A lone tryptophan, set in a helix between hydrophobic and basic neighbours, was the landmark of this site on SarZ, an HTH-type transcriptional regulator from Verrucomicrobiota.

The target sequence: MKVGSVMAMAKIYQHSGSHLFLLMWKASRAVMTYDQASIGQSGFSSLSDFAVLEVLLHKGSLPVNTIGEKVMLTSGSITTAVQRLEKKELVRREKSAEDARVVHVHLTETGRALIEEAFEAHSANLDQLFETFEIKEREQFAALMRKIGQRAEALKP

The starting minibinder, 82 residues long: SREETIALKTETAEELKKIVKEYKAILKEYEEAQKLYKSLKENAKNDDDAEDKTVGALERLAIKIAQLKTGINFFKSLAAQL

Predicted structure:
């Protein structure tokens, strides 16, 4: 049976760039599915609703367009998400005193309480994902992820 | 050896083609589900809970569809090189 180095070559060279990309792609799909399920379990069917509230929780009140940039939503999509959240009284909009064209979004008391609880539950689920990693493994994982990301940006094929 | 190297490239291409076929089938299921949820969105306009669930389902499907399309294109291109 050709298992060692020969079998690695039969499946796209073991640890080759293509093999590592395949592993990253599969892991990314699984982790993102886990993340999306966790957000749902935290009480948010809509991913964009959760993301908007989370950004406001951690960054404070922000202009609508700034929220859209941080959560990577189009201006149309962010407006729709803010409207949904305002209808539920989880946020409120306020025109800037300095520039009426700028609309700030604020968490309400209800919205803050809701996202604080949901984020805590979600964070615990994400921590659980890595509980089988020892601290050294977590450090190595972080370093390798930063390394490949920086390398990909530098090479610009 | 050289013969083993040649055989490895052939098997790898066949394995990639099987992966692509599997992912295309999953992609088709997600696209059919997306069509269903877009239809349900019209019926959910007057029910806030149903609207939230429909919006959430569409958001999740869009991500999964984009991921599968990217992966399928990469693996098709790689298989063609082998």
């Amino acid at each position: 049976m050709k298992v060692g180095s020969v079998m690695a070559m039969a499946k796209i060279y073991q640890h080759s760039g293509s093999h590592l990309f395949l592993l990253m792609w599969k892991a990314s799909r699984a982790v993102m599915t886990y993340d999306q399920a966790s957000i749902g379990q935290s009480g948010f069917s809509s991913l964009s609703d959760f993301a908007v509230l989370e950004v406001l929780l951690h960054k404070g009140s922000l202009p609508v367009n700034t929220i859209g940039e941080k959560v990577m939503l189009t201006s149309g999509s962010i407006t729709t998400a803010v409207q949904r959240l305002e209808k539920k009284e989880l946020v409120r909009r306020e025109k800037s005193a300095e520039d009426a064209r700028v609309v700030h979004v604020h968490l309400t008391e209800t919205g803050r309480a809701l996202i604080e609880e949901a984020f805590e539950a979600h964070s615990a689920n994400l921590d659980q994902l890595f509980e089988t990693f020892e601290i050294k493994e977590r450090e190595q994982f972080a370093a390798l992820m930063r390394k490949i990301g920086q390398r990909a940006e530098a090479l610009k094929p | 050896s050289r013969e083993e190297t040649i055989a490895l490239k052939t098997e790898t291409a066949e394995e990639l083609k099987k992966i692509v076929k599997e992912y295309k089938a999953i992609l088709k299921e997600y696209e059919e589900a997306q069509k269903l949820y877009k239809s349900l969105k019209e019926n959910a306009k007057n029910d806030d809970d149903a609207e939230d669930k429909t919006v959430g389902a569409l958001e999740r499907l869009a991500i999964k569809i984009a991921q599968l399309k990217t992966g399928i294109n990469f693996f098709k291109s790689l298989a063609a090189q082998l």

Every structure here was predicted, and every verdict on binding was computed from those models rather than measured.

The binder began as two helices joined by a loop. Its Y23, L68 and F75 gathered around that tryptophan, target W25, while F74 rested on target F21. Elsewhere, binder E59 hydrogen-bonded to target S46, L47 and S48, and binder D48 and D52 formed salt bridges with target K87 and K88.

## Mutant 1: T12V

T12V, in the binder's first helix, was predicted to diminish binding sharply. Threonine had touched target I12 and hydrogen-bonded to the backbone of target K11; with valine, no reliable pose emerged. Valine is similar in size but lacks the hydroxyl, so that bond probably mattered.

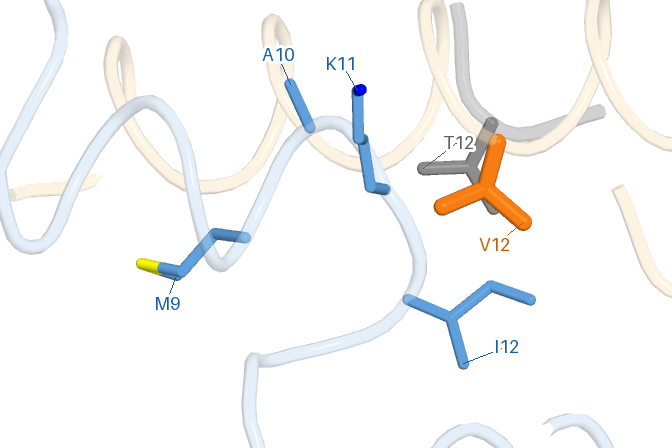
T12V laid onto the earlier pose, with the old side chain gray, the new one orange, and target residues including K11 and I12 blue. The close-ups each come from a single predicted structure, whose polar contacts are dashed; the discussion ignores those that don't recur across predictions.

## Mutant 2: L8F and F74M

L8F in the first helix and F74M in the second together left predicted binding about the same. Position 8, previously without a steady partner, reached target Y13. Methionine kept the contact with target F21 and added W25, suggesting that a flexible hydrophobic chain could stand in for the ring. Neither mutation was kept.

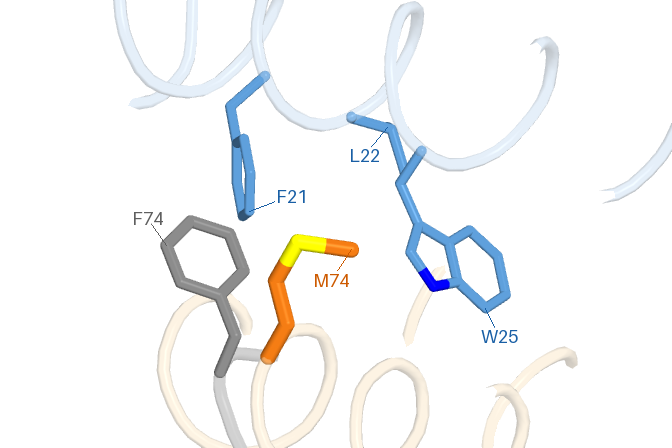
F74M beside target F21, L22 and W25.

## Mutant 3: G71Y

Predicted binding fell steeply with G71Y, in the second helix. Glycine had just grazed target W25, and the tyrosine mutant could not be placed with confidence. There was probably too little room for a ring so near the tryptophan.

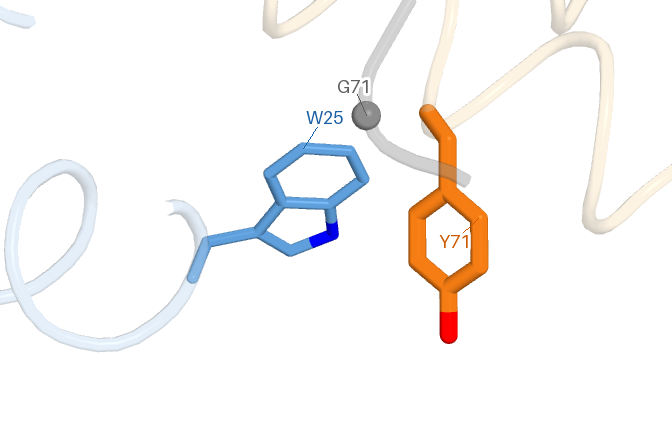
G71Y beside target W25.

## Mutant 4: S39D

S39D, late in the first helix, made no real difference to predicted binding. Neither side chain steadily touched the target, so the added charge apparently lay outside the interface. Binder L78 picked up target I12, but the starting design remained the current lead.

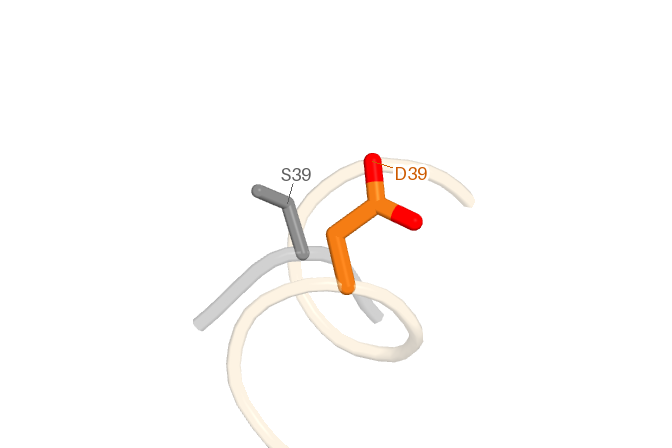
S39D, with no target residue near enough to draw.

## Mutant 5: K53M

The second-helix mutation K53M was predicted to diminish binding greatly. Lysine had only brushed target S45, yet methionine left the binder without a dependable pose. So faint a contact did not explain the loss.

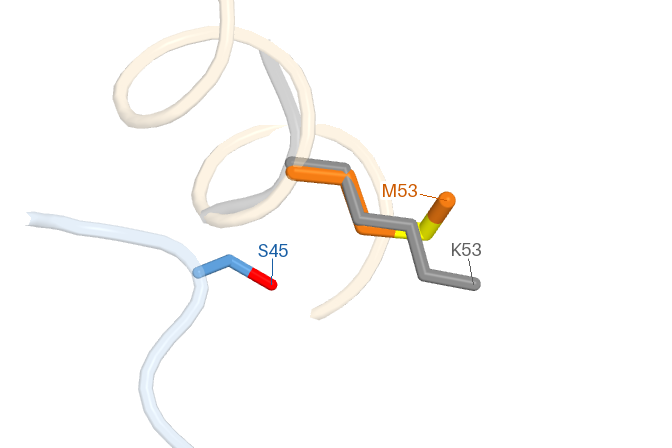
K53M laid onto the earlier pose, near target S45.

## Mutant 6: E59Y and I63D

Together, E59Y and I63D in the second helix severely diminished predicted binding, and the pose became uncertain. Tyrosine replaced the carboxylate that had bonded to target S46, S48 and the L47 backbone. Aspartate put a charge where isoleucine had skimmed target M32, Q36 and L47, a largely hydrophobic patch. Either could have been responsible.

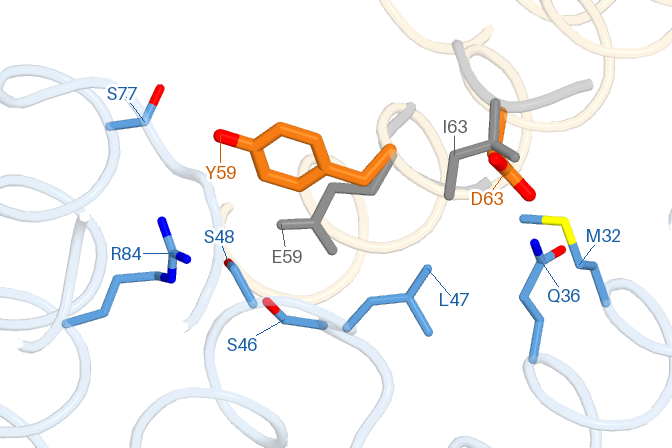
E59Y and I63D laid onto the earlier pose, with target residues including M32, Q36, S46, L47 and S48.

## Mutant 7: L8Y

With L8Y, in the first helix, predicted binding held steady. Leucine had no regular partner, and tyrosine only glanced off target Q14, while binder K64 lost its hydrogen bond to target T33. The ring seemed tolerated without adding much, and was not retained.

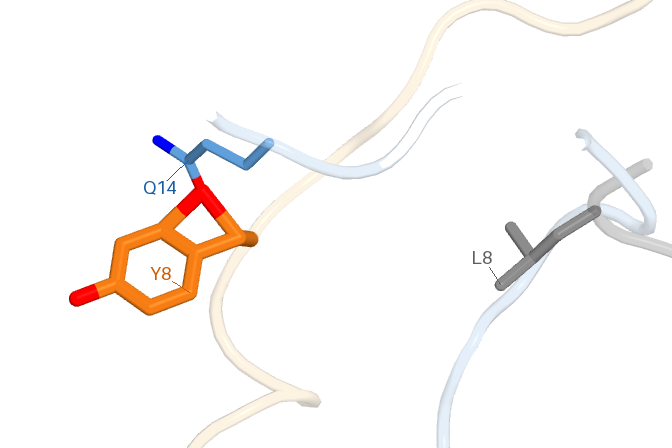
L8Y near target Q14, with the old binder laid onto the new pose.

## Mutant 8: E15D and R60E

E15D in the first helix, paired with R60E in the second, was predicted to diminish binding heavily. No convincing pose remained. E15 had scarcely met target K11, whereas R60 had lain against target Q36 and L47 and bonded to the Q36 and S45 backbones. Glutamate cannot donate hydrogen bonds as arginine does, a plausible cause, though the mutations were not separated.

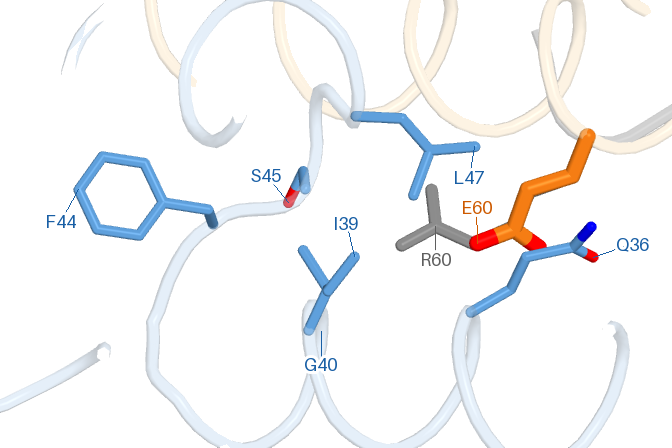
R60E laid onto the earlier pose, near target Q36, S45 and L47.

## Mutant 9: L8W

A large drop in predicted binding followed L8W. Leucine had made no lasting contact from this first-helix position, but with tryptophan the binder's placement became unreliable. Since phenylalanine and tyrosine had been accommodated, the bulkier double ring may have exceeded the available space.

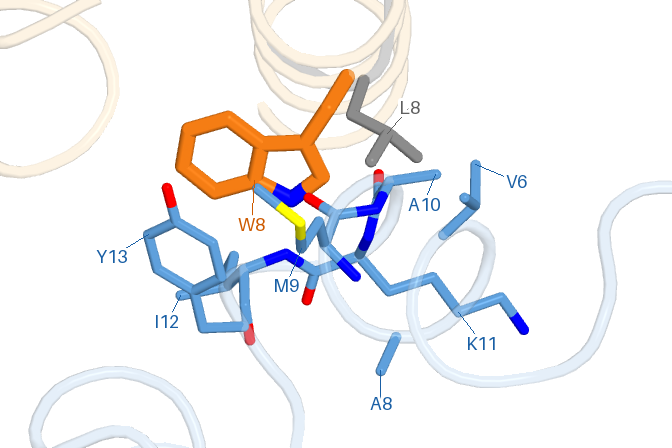
L8W laid onto the earlier pose, among target residues including M9, I12 and Y13.

## Mutant 10: A44G

A44G, in the binder's loop, was predicted to boost binding strongly. Neither residue held onto the target, but the pose shifted. Binder L8 gained target I12 and H19, and I19 gained target W25, while Y23 left W25 and K64 lost its bond to target T33. Glycine's backbone freedom may have let the helices settle differently. This became the current lead.

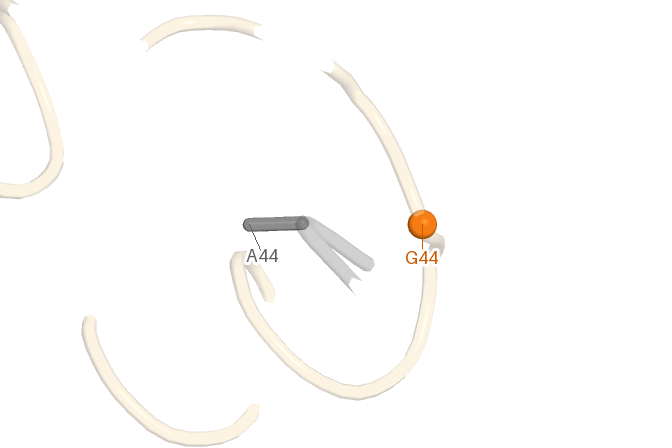
A44G, with the old binder laid onto the new pose and no target residue close enough to draw.

## Mutant 11: L58A

Trimming a second-helix side chain with L58A greatly diminished predicted binding. Neither leucine nor alanine had a steady target partner, so the contacts offered no explanation. Leucine may have supported the binder's own fold.

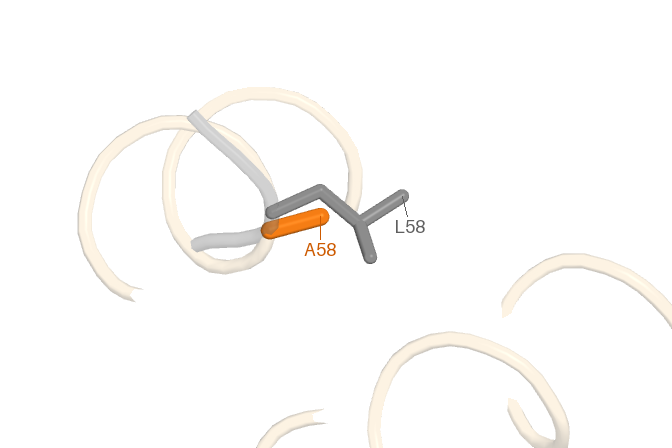
L58A, with no target residue within drawing range.

## Mutant 12: E59L

E59L, in the second helix, was predicted to diminish binding drastically. Glutamate had hydrogen-bonded to target S46 and S48 and to the backbones of L47 and S48; leucine yielded no trustworthy pose. A hydrocarbon side chain cannot accept those bonds, which suggested that this spot needed a polar anchor.

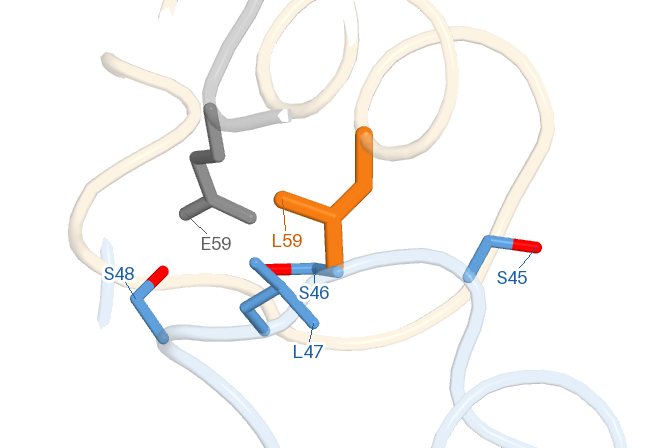
E59L laid onto the earlier pose, beside target S45, S46, L47 and S48.

## Mutant 13: V55Y and T70I

Two second-helix mutations, V55Y and T70I, jointly boosted predicted binding. Valine had hardly reached target S46 and R84, whereas tyrosine lay against R84, and aromatic rings often pair well with arginine. Threonine had grazed target F21 and W25; isoleucine grazed only W25. Binder L68 also gained target R29. Neither mutation could claim sole credit, and both entered the current lead.

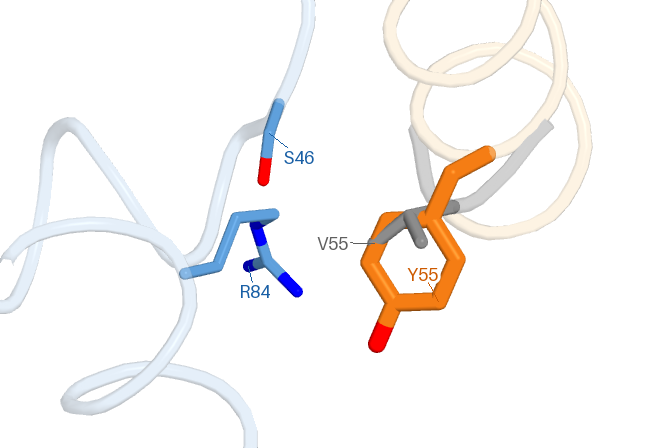
V55Y beside target S46 and R84.

## Mutant 14: D47Y

In the loop, D47Y brought a large boost in predicted binding. Aspartate had lacked a steady partner, while tyrosine hydrogen-bonded to target K87, perhaps through its longer reach. The pose shifted, and binder E4 gained target Y13, Q14 and S16. These additions apparently outweighed the loss of L8's packing against target I12, E59's against L47, and R60's bond to the Q36 backbone. The mutant became the current lead.

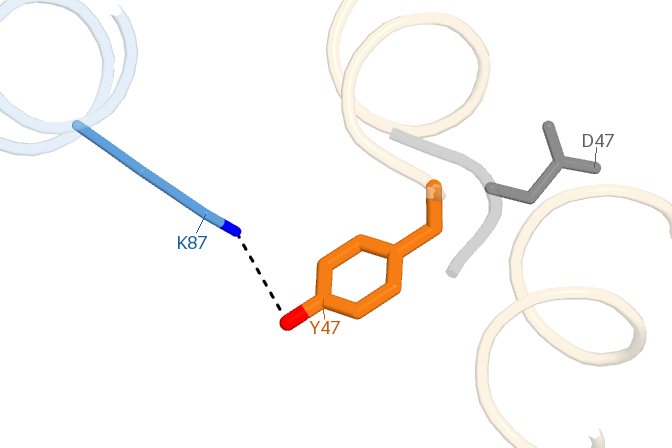
D47Y beside target K87.

## Mutant 15: T12R and E15V

The first-helix pair T12R and E15V was predicted to diminish binding substantially. In the current lead, E15 lay against target W25, K26 and R29, forming a salt bridge with R29; valine merely brushed target V6. Arginine lost T12's light touch on target L22 and W25. The pose moved, and binder E4 lost its hold. Removing an acid and adding a base probably suited this positive patch poorly.

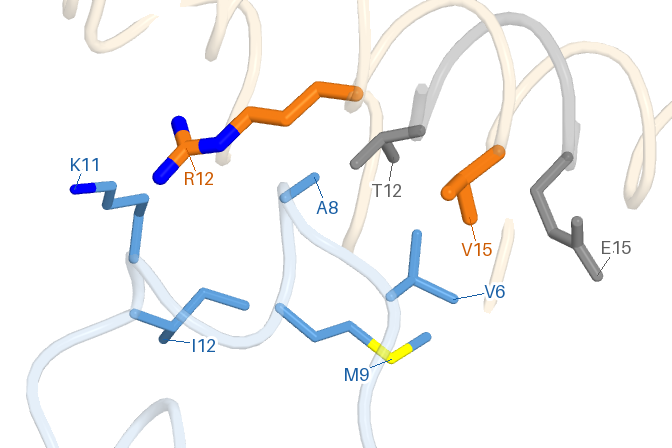
E15V and T12R near target V6, M9 and I12, with the old binder laid onto the new pose.

## Mutant 16: G56S and G71F

Predicted binding plunged when G56S and G71F were combined in the second helix. G56 had sat just within reach of target S45 and S46, and G71 of W25. Afterwards no pose was credible. Either added side chain might have crowded a close approach, with phenylalanine echoing the earlier tyrosine at 71.

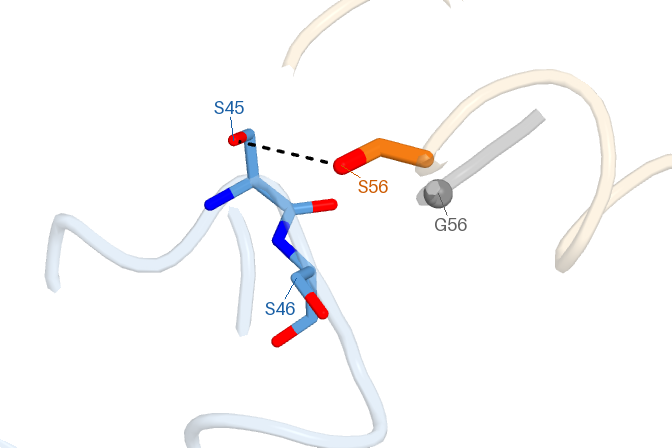
G56S beside target S45 and S46.

## Mutant 17: K35E and I70T

K35E in the first helix, with the reversion I70T in the second, left predicted binding essentially unchanged. Position 35 had no steady contact either way, and threonine leaned on target W25 as isoleucine had. This hinted that V55Y had mattered more than T70I, although K35E clouded the comparison. The current lead stood.

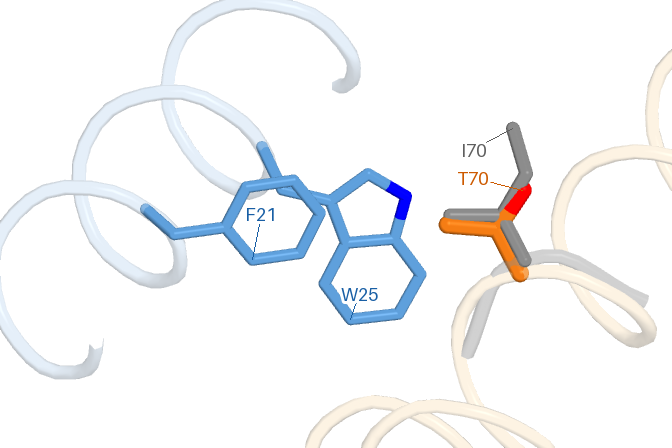
I70T beside target F21 and W25.

## Mutant 18: E4S

Near the start of the first helix, E4S had little effect on predicted binding. Glutamate had rested on target Y13 and Q14 and bonded to S16 and the Q14 backbone, while serine only skimmed target I12 and Y13. Those glutamate contacts therefore seemed dispensable, but the mutation was not adopted.

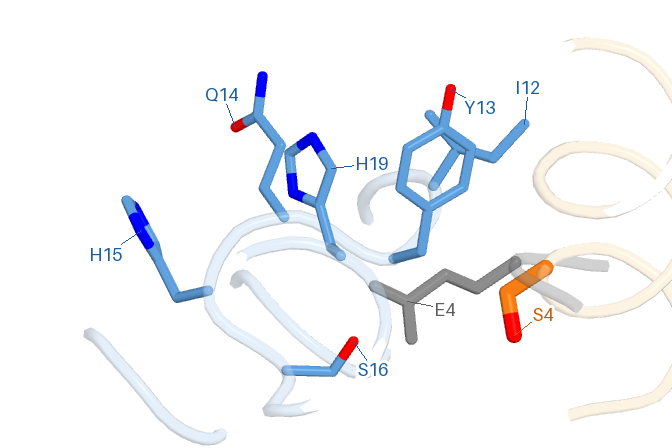
E4S among target residues including I12, Y13, Q14 and S16.

## Mutant 19: G71H

G71H, in the second helix, was predicted to diminish binding by a wide margin. Histidine pressed against target W25, which glycine had only grazed, but binder E4 lost its contacts and binder K18 approached the similarly charged target R29. As with tyrosine and phenylalanine here, a ring probably kept the helix from seating closely.

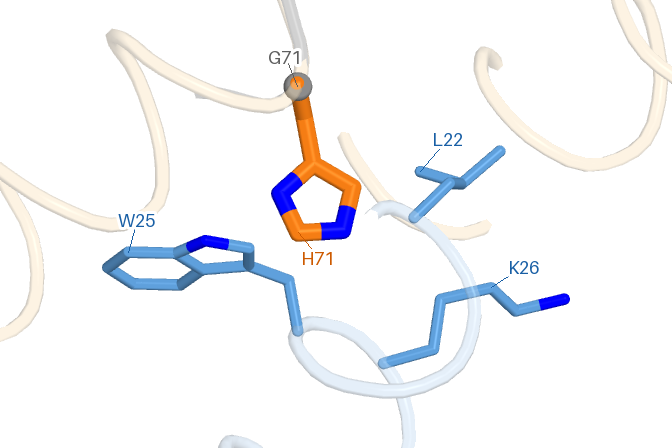
G71H near target L22, W25 and K26, with the old binder laid onto the new pose.

The best design overall was mutant 14, which carried A44G, D47Y, V55Y and T70I and was predicted to bind far better than the start.

Its sequence: SREETIALKTETAEELKKIVKEYKAILKEYEEAQKLYKSLKENGKNYDDAEDKTYGALERLAIKIAQLKIGINFFKSLAAQL

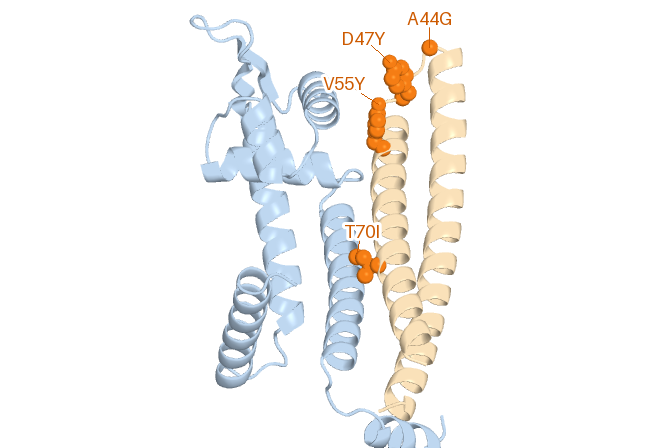
The whole final complex, with the target pale blue, the binder pale orange, and side chains that differ from the start as orange spheres.

So what did SarZ want from a binder? The predictions favored hydrophobic cover along its tryptophan-bearing helix, with binder I19 and I70 on target W25, F74 on F21 and L22, and L8 on Y13 and L22. Acidic side chains bordered that patch, with binder E11 meeting target K26, and E15 and E22 meeting R29.

Toward the loop end, they favored a hydrogen-bond acceptor, E59, against target S46 through S48, tyrosines at 55 and 47 against target R84 and K87, and aspartates at 48 and 52 against K87 and K88. Glycine was preferred at 44, as was leucine at 58, although neither steadily touched the target. Binder positions 4, 39, 70 and 74 appeared more forgiving.

The models argued against rings at binder position 71, tryptophan at 8, and replacing the carboxylate at 59. In the starting pose, they also disfavored losing the T12 hydroxyl or the lysine at 53. Less certainly, since the mutations came in pairs, they favored keeping E15 acidic, G56 small, R60 basic and I63 hydrophobic.